# Side-chain changes in a minibinder against a streptococcal bacteriocin immunity protein

The target was a bacteriocin immunity protein from Streptococcus, or possibly one domain of it. Its binding site spanned helices and loops, mixing aromatic and aliphatic side chains with polar and charged ones.

Target sequence: MTTEVINAIDKFITISNKYHIDGIASQINVLNELKTKLLKKSAFSEREKISLYQALFPSRGGLSDINYWNDNFEKRKEVNTQLFEQKTIIANYLLGKR

Starting minibinder, 87 residues: SKEKLTKEILKDLKEFIKKLKELIKSVKEGGEPKIIQHAFLELASQHKNLVESLNDLDKNSKAYKIVAKDLAIAKKILKILEKKIEN

In silico complex, binder last:
């Protein structure tokens, strides 16, 4: 269901803005593009999904390299866990796992 | 609390090792290449984050020594997996 992916994109962007996550501006643009197409109920070819995945999860940088730092361990764990959960939903969709 | 922080880092280490073992199995059994590559990417990032978490532990503690030793072993395993995934 694309609703879960749309919600994950929204949560990821909201958390990233709230906590000033740097270095992912191009990935945020890709996420917004993906959300727009999902809201229009656009179909994606497997090639399009792989292209979006590579833009979001490059071998260096991108969404996989995010690590929010805060001296307060519980806040640090909370924020990073939420970011991880949301990007996992997005990655699984793009890689065809659900 | 300091003891709660240590327990959470050790919990994170345990989960990381579990996922590393699952990746080793997937590489050995020939799972879907794109899924394996993504799992490797995430584990490499988690390894880096755990290494940084060592700064939260007392360097003289038993927990520090356990985490540091396991992460050093895991780094060697990740280098081996990287070569296998590239081929």
């Amino acid at each position: 269901m694309t609703t879960e992916v749309i919600n994950a994109i929204d949560k990821f962007i909201t958390i990233s803005n709230k906590y000033h996550i740097d270095g992912i501006a191009s990935q945020i643009n890709v996420l917004n593009e993906l959300k727009t197409k999902l809201l229009k109920k656009s179909a994606f070819s497997e090639r399009e999904k792989i292209s979006l995945y590579q833009a979001l999860f490059p071998s260096r940088g991108g969404l996989s390299d995010i690590n929010y730092w805060n001296d307060n361990f519980e806040k640090r764990k909370e924020v990073n866990t939420q970011l991880f959960e949301q990007k996992t939903i997005i990655a699984n969709y793009l890689l065809g796992k659900r | 609390s300091k003891e709660k922080l240590t327990k959470e880092i050790l919990k994170d280490l345990k989960e990381f090792i579990k996922k590393l073992k699952e990746l080793i199995k997937s590489v050995k059994e020939g799972g879907e290449p794109k899924i394996i590559q993504h799992a490797f990417l995430e584990l490499a990032s988690q390894h880096k984050n755990l290494v940084e978490s060592l700064n939260d532990l007392d360097k003289n503690s038993k927990a520090y020594k356990i985490v540091a030793k396991d992460l050093a072993i895991a780094k060697k395993i990740l280098k081996i997996l990287e070569k296998k995934i590239e081929n």

The binder's first helix lay against the target's Phe73 and Lys77, while its second ran from the target's Ile50 and Tyr53 past Asn67 to Arg76. All structures here came from modelling, and the effects on binding were predicted by evaluating those interfaces, not measured. Each trial was made on the current lead, initially the starting design, and compared with it.

## Trial 1: Asparagine in place of Asp12

Asp12, in the binder's first helix, formed a salt bridge with the target's Lys77. Asparagine in its place was predicted to impair binding. The variant could not be placed reliably, but since the amide kept aspartate's size, the missing charge was the likely cause.

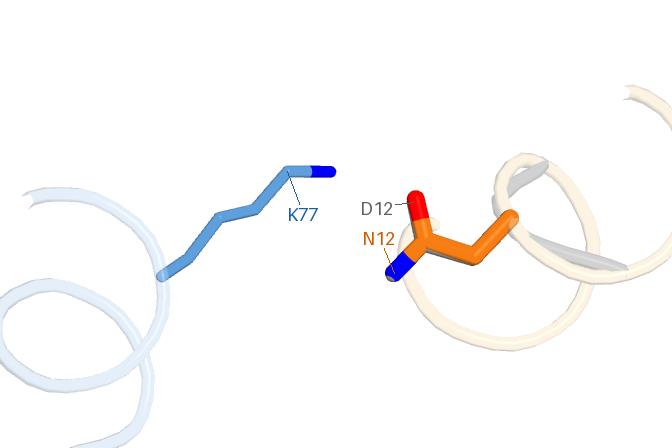
Asparagine (orange) in place of Asp12 (gray), overlaid on the earlier pose, with the target's Lys77 in blue. The close-ups each come from a single predicted structure, whose polar contacts are dashed; the discussion ignores those that don't recur across predictions.

## Trial 2: Aspartate in place of Glu52

In the second helix, Glu52 hydrogen-bonded to the target's Asn67. With aspartate there, one methylene shorter, predicted affinity was far higher, and the variant became the current lead.

Asp52 kept that bond and also rested against the target's Trp69, while binder Asp56 gained contact with target Phe73. Binder Glu42 traded its links to target Ser64 and Lys87 for a hydrogen bond to Thr88, and binder Lys4 lost its salt bridge to target Glu74. The shorter acid may have let the helix settle closer to the aromatic residues.

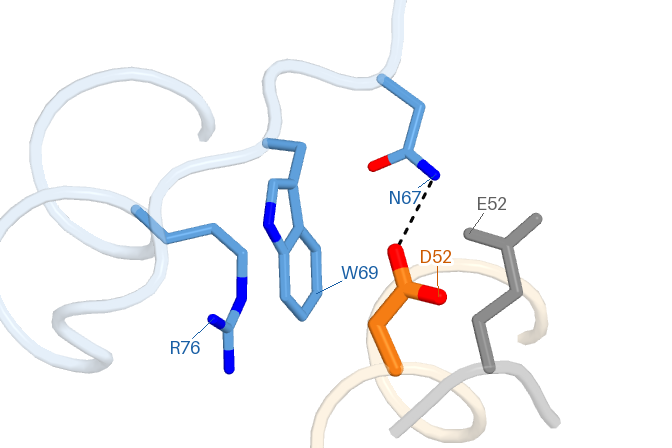
Aspartate in place of Glu52, with the target's Asn67, Trp69 and Arg76.

## Trial 3: Phenylalanine in place of Ile9

Phenylalanine went in place of Ile9, a first-helix residue lying against the target's Phe73. Predicted affinity fell sharply, and no dependable binding arrangement emerged. Both side chains are hydrophobic, so the ring's bulk or shape was probably the difficulty.

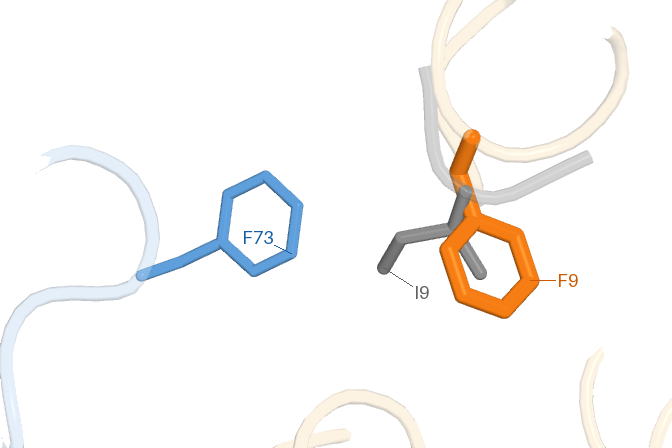
Phenylalanine in place of Ile9, overlaid on the earlier pose beside the target's Phe73.

## Trial 4: Tyrosine in place of Gln37

Gln37, in the second helix, only grazed the target's Ser59. Tyrosine there was predicted to impair binding greatly. The ring did meet the target's Tyr53 and Ser59, but binder Leu41 lost contact with Ser59, and binder Glu42 lost its bond to target Thr88. The added bulk seemed to make contacts at its neighbours' expense.

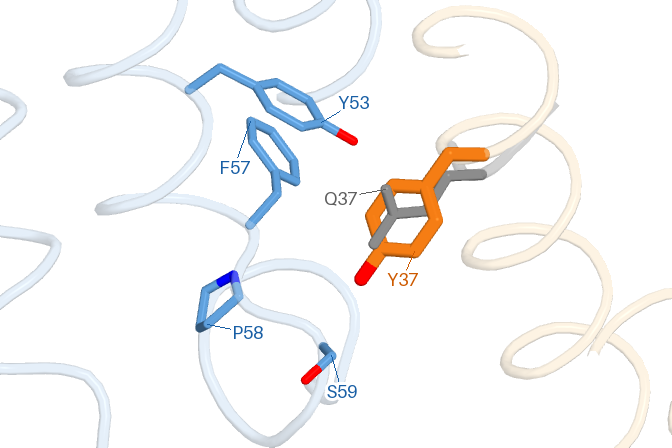
Tyrosine in place of Gln37, with the target's Tyr53, Phe57, Pro58 and Ser59.

## Trial 5: Aspartate in place of Gln46, glutamine in place of Lys48

These changes fell midway along the second helix, where Gln46 brushed the target's Phe84 and Lys48 leaned on its Asn67. Together, aspartate and glutamine gave much lower predicted affinity and no trustworthy placement. An acid beside an aromatic face or the loss of lysine's long chain could have been responsible, but the effects were not separated.

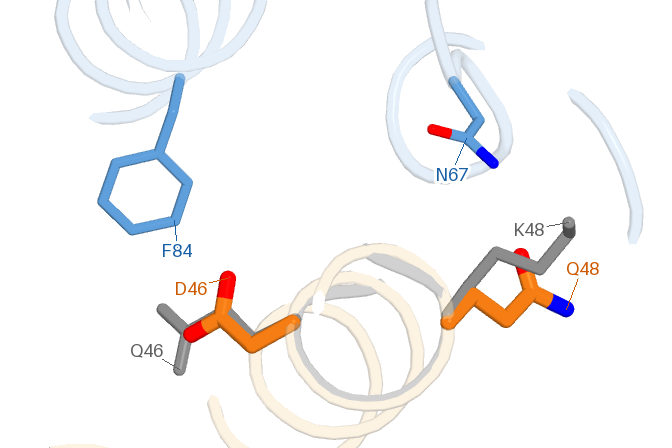
Aspartate in place of Gln46 and glutamine in place of Lys48, overlaid on the earlier pose with the target's Asn67 and Phe84.

## Trial 6: Asparagine in place of His38

His38, in the second helix, nestled among the target's Tyr53, Phe57, Ala91 and Leu95 and hydrogen-bonded to Tyr53. Asparagine in its place was predicted to impair binding severely, leaving the complex uncertain. Asparagine can also hydrogen-bond, but it probably could not fill this hydrophobic patch as the ring had.

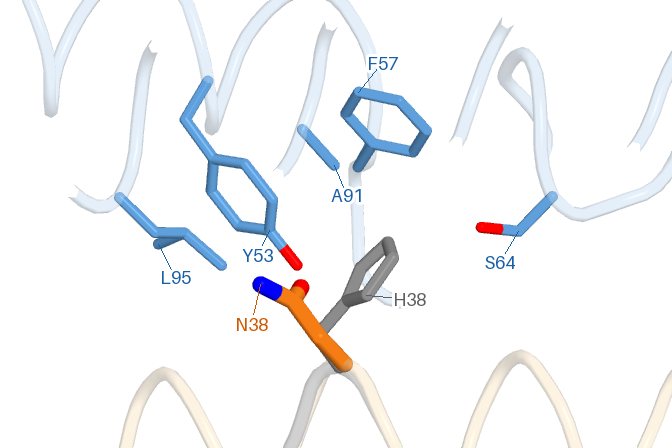
Asparagine in place of His38, overlaid on the earlier pose among the target's Tyr53, Phe57, Ser64, Ala91 and Leu95.

## Trial 7: Tryptophan in place of Glu42, leucine in place of Gln46

Both second-helix residues faced the target's Phe84, Gln46 only loosely, and Glu42 also bonded to the target's Thr88. With tryptophan and leucine installed, predicted affinity was far lower. No clear docking geometry resulted. Crowding or lost polar bonding was plausible, though neither change could be blamed individually.

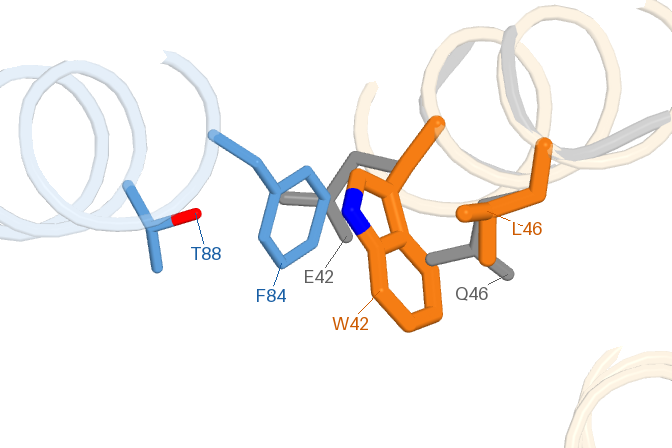
Tryptophan in place of Glu42 and leucine in place of Gln46, overlaid on the earlier pose with the target's Phe84 and Thr88.

## Trial 8: Methionine in place of Ser53

Ser53, late in the second helix, made glancing contact with the target's Phe73 and Arg76. Methionine there brought a large drop in predicted affinity. Its contacts could not be established, but serine may have occupied a gap too narrow for a long side chain.

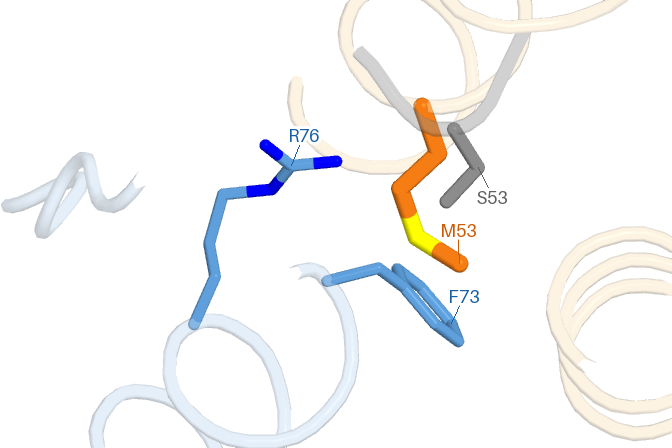
Methionine in place of Ser53, with the target's Phe73 and Arg76.

## Trial 9: Tyrosine in place of Asp52

The binder's Asp52 bonded to the target's Asn67 and sat against its Trp69. Putting tyrosine there was predicted to impair binding heavily, and the binder found no convincing position. Aromatic rings can stack on tryptophan, but this spot probably lacked the room.

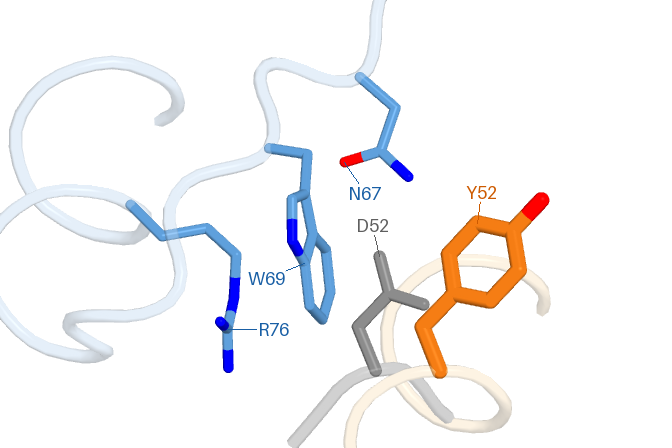
Tyrosine in place of Asp52, with the target's Asn67, Trp69 and Arg76.

## Trial 10: Leucine in place of Ile9, aspartate in place of Glu42

Binder Ile9 touched the target's Phe73, and binder Glu42 engaged its Phe84 and Thr88. Leucine moved a branch point, and aspartate shortened the acid. Predicted affinity was much lower, with no reliable complex to inspect. Altered shape, reduced reach or both may have mattered, even with each residue's chemical class preserved.

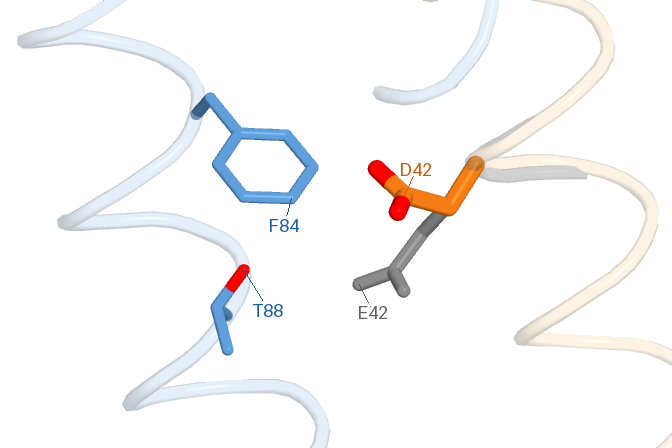
Aspartate in place of Glu42, overlaid on the earlier pose with the target's Phe84 and Thr88.

## Trial 11: Lysine in place of Gln46

Here the binder's Gln46, at the edge of the target's Phe84, was changed alone. Lysine was predicted to impair binding greatly, and the variant's placement was unresolved. So light an original contact did not explain this, although every variant lacking this glutamine, whether acidic, hydrophobic or basic there, fared poorly.

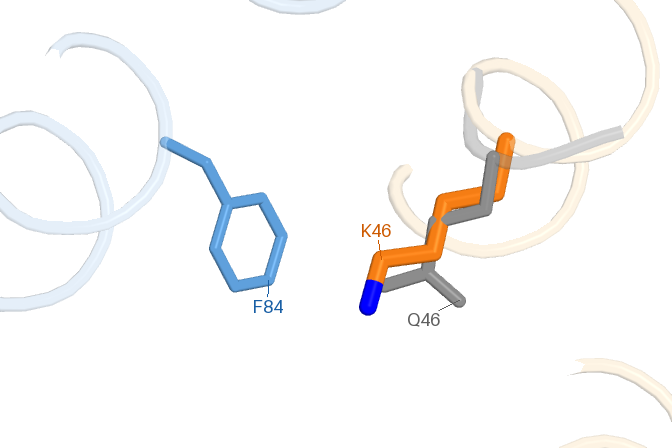
Lysine in place of Gln46, with the target's Phe84.

## Trial 12: Glutamate in place of Ile35

Early in the second helix, Ile35 rested on the target's Lys97. Glutamate in its place left predicted affinity far lower and the binding geometry in doubt. Isoleucine may have been using the hydrocarbon part of the lysine, a contact that an opposite charge would not necessarily replace.

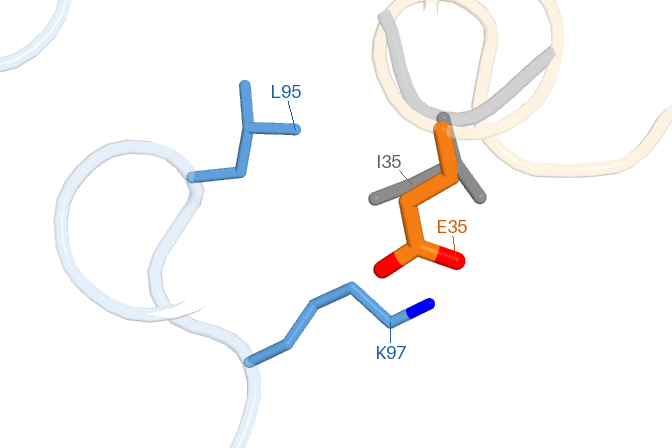
Glutamate in place of Ile35, with the target's Leu95 and Lys97.

## Trial 13: Lysine in place of Val51

Val51, in the second helix, had no persistent contact with the target. Predicted affinity was lower with lysine there. The new residue made no lasting contact either, so the interface offered no direct explanation.

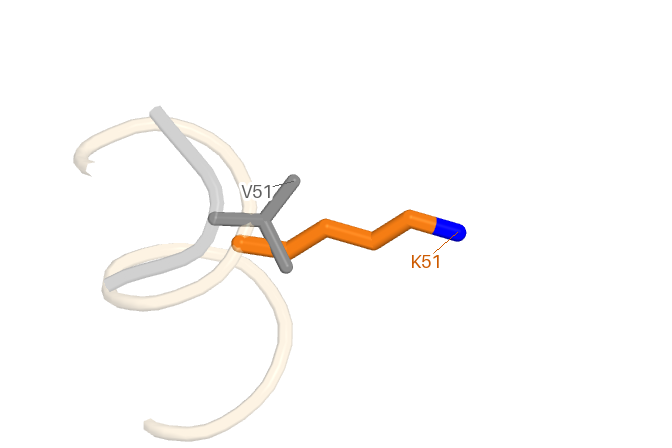
Lysine in place of Val51, with no target residue near enough to draw.

## Trial 14: Phenylalanine in place of Asp52

This change put phenylalanine where the binder's Asp52 had met the target's Asn67 and Trp69. It was predicted to impair binding severely, and no credible arrangement was found. With glutamate, tyrosine and phenylalanine all behind aspartate, the position appeared to suit a short, polar side chain.

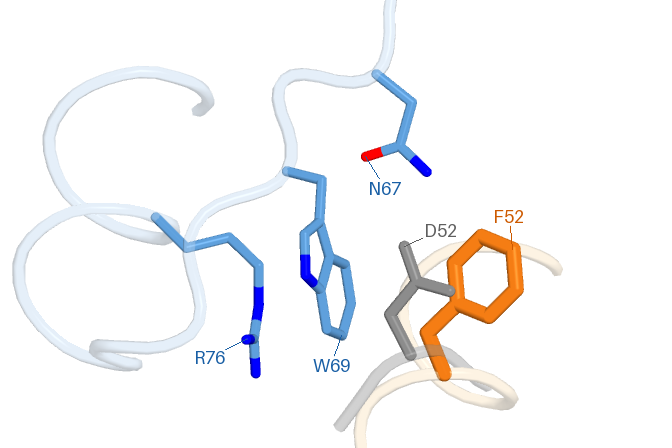
Phenylalanine in place of Asp52, with the target's Asn67, Trp69 and Arg76.

## Trial 15: Threonine in place of Ser53, glutamate in place of Asp56

Binder Ser53 skimmed the target's Phe73 and Arg76, while binder Asp56 lay against the former and made a salt bridge with the latter. Adding a carbon to each, as threonine and glutamate, lowered predicted affinity.

Thr53 still grazed Arg76, and Glu56 kept the bridge but shifted from Phe73 to the target's Trp69. Binder Lys4 regained its bridge to target Glu74. However, the binder's Ile9, Glu42 and Asp52 lost their respective contacts with Phe73, Thr88 and Trp69, suggesting that the larger pair had nudged the binder out of position.

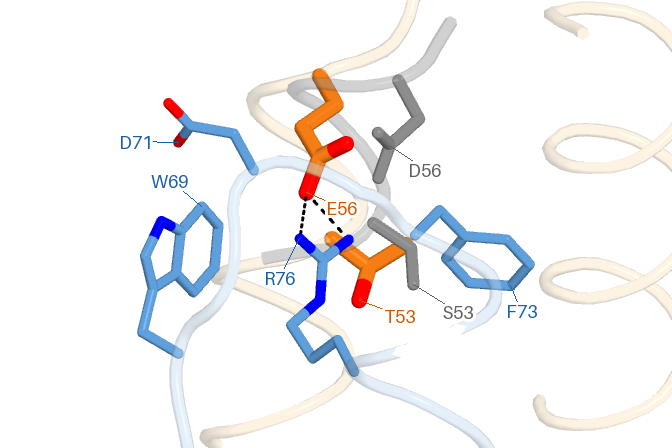
Threonine in place of Ser53 and glutamate in place of Asp56, with the target's Trp69, Asp71, Phe73 and Arg76.

## Trial 16: Arginine in place of Ala44

Ala44, in the second helix, did not consistently touch the target. Arginine in its place was predicted to improve binding greatly and joined Asp52 in the current lead.

Arg44 formed a salt bridge with the target's Asp65 and a hydrogen bond to the backbone of its Ser59, and binder Leu41 gained contact with target Phe57. Arginine's length probably let it reach a loop that alanine could not, with gains that outweighed the nearby positive charge of the target's Arg60.

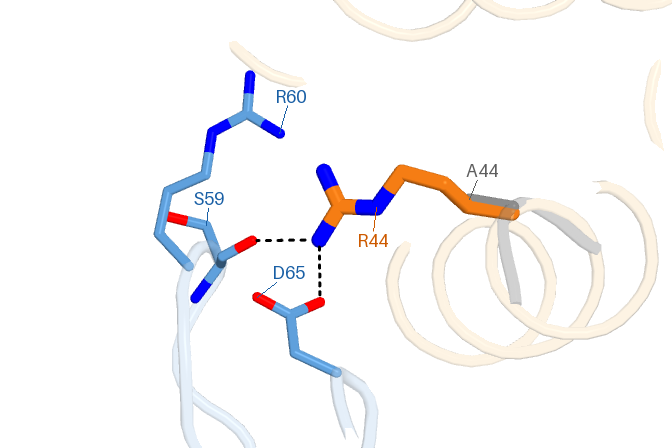
Arginine in place of Ala44, with the target's Ser59, Arg60 and Asp65.

## Trial 17: Isoleucine in place of Leu5, leucine in place of Lys34

Leu5, in the first helix, touched the target's Phe73, and Lys34, in the second, lay across its Ile50 and Leu95. With isoleucine and leucine in their places, predicted affinity was higher, and both were carried forward.

The new residues kept the same partners. Leucine plausibly suited an aliphatic patch better than charged lysine had, but isoleucine's shape could also have helped, and neither was tested alone.

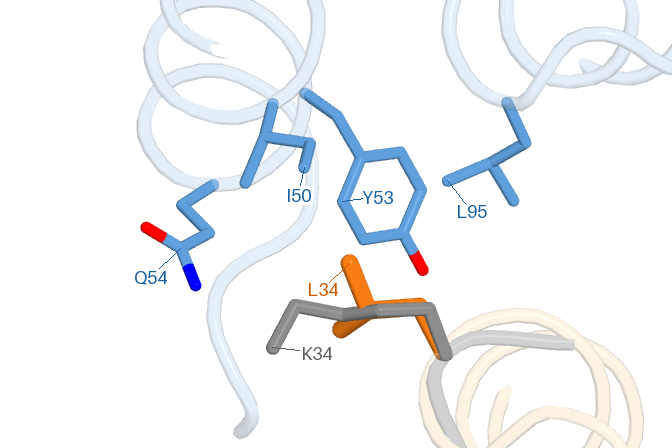
Leucine in place of Lys34, with the target's Ile50, Tyr53, Gln54 and Leu95.

## Trial 18: Leucine in place of Asn49

Asn49, in the second helix, hydrogen-bonded to the target's Asn67. Leucine left predicted affinity about the same, so the current lead kept asparagine. Leu49 gave up the bond and settled against the target's Asn80, apparently an even exchange.

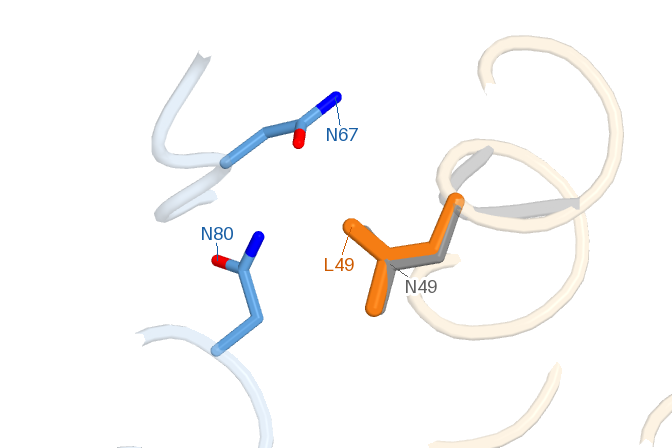
Leucine in place of Asn49, with the target's Asn67 and Asn80.

## Trial 19: Methionine in place of Asp70

Asp70 sat in the binder's third helix without a regular partner on the target. Predicted affinity was essentially unchanged with methionine, which was not kept. It likewise formed no stable contact, consistent with a position outside the interface.

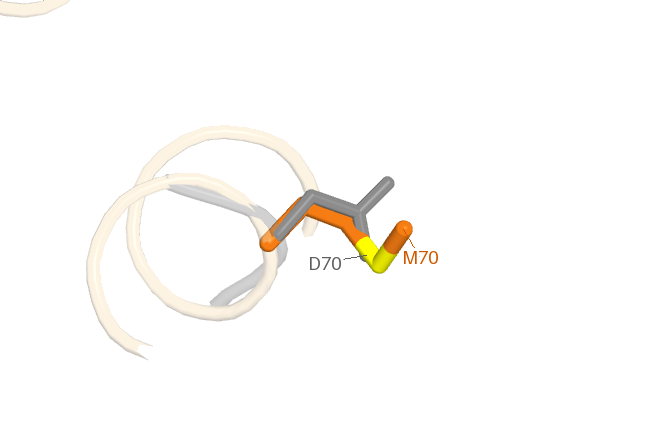
Methionine in place of Asp70, with no target residue near enough to draw.

## The overall best design

The best design came from trial 17, with predicted affinity far above that of the start and a confidently modelled interface. It carried isoleucine in place of Leu5, leucine in place of Lys34, arginine in place of Ala44 and aspartate in place of Glu52.

Final sequence: SKEKITKEILKDLKEFIKKLKELIKSVKEGGEPLIIQHAFLELRSQHKNLVDSLNDLDKNSKAYKIVAKDLAIAKKILKILEKKIEN

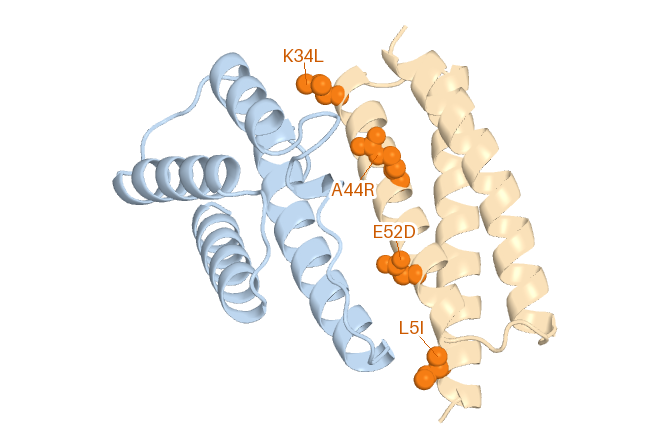
The final complex, with the target pale blue, the binder pale orange and the side chains that differ from the start as orange spheres.

## What this target wanted from a binder

The predictions favored a second helix that carried most of the interface. Its clearest preferences were a short acid at binder position 52, against the target's Asn67 and Trp69, arginine at 44, reaching the target's Ser59 and Asp65, and histidine at 38, in the patch around the target's Tyr53. Aliphatic residues at binder positions 34, 35 and 41 supplied nearby packing, although leucine at 34 was supported only together with isoleucine at 5. Facing the target's Phe84, the binder's Gln46 and Glu42 were best retained, with the evidence for Glu42 coming only from paired changes.

On the first helix, the favored pattern was isoleucine at 5 and 9 against the target's Phe73, with acids at 8 and 12 pairing with its Lys77. Nearby, the binder's compact Ser53 and Asp56 suited the target's Phe73 and Arg76.

The predictions argued against aromatic rings at binder positions 9, 37 and 52, a long side chain at 53, an acid at 35, lysine at 46 or 51, and asparagine at 12 or 38. Sparse contact was a poor guide to spare room: predicted affinity fell steeply with the larger residues tried at 37 and 53, yet rose steeply at 44, where the longer side chain found complementary partners.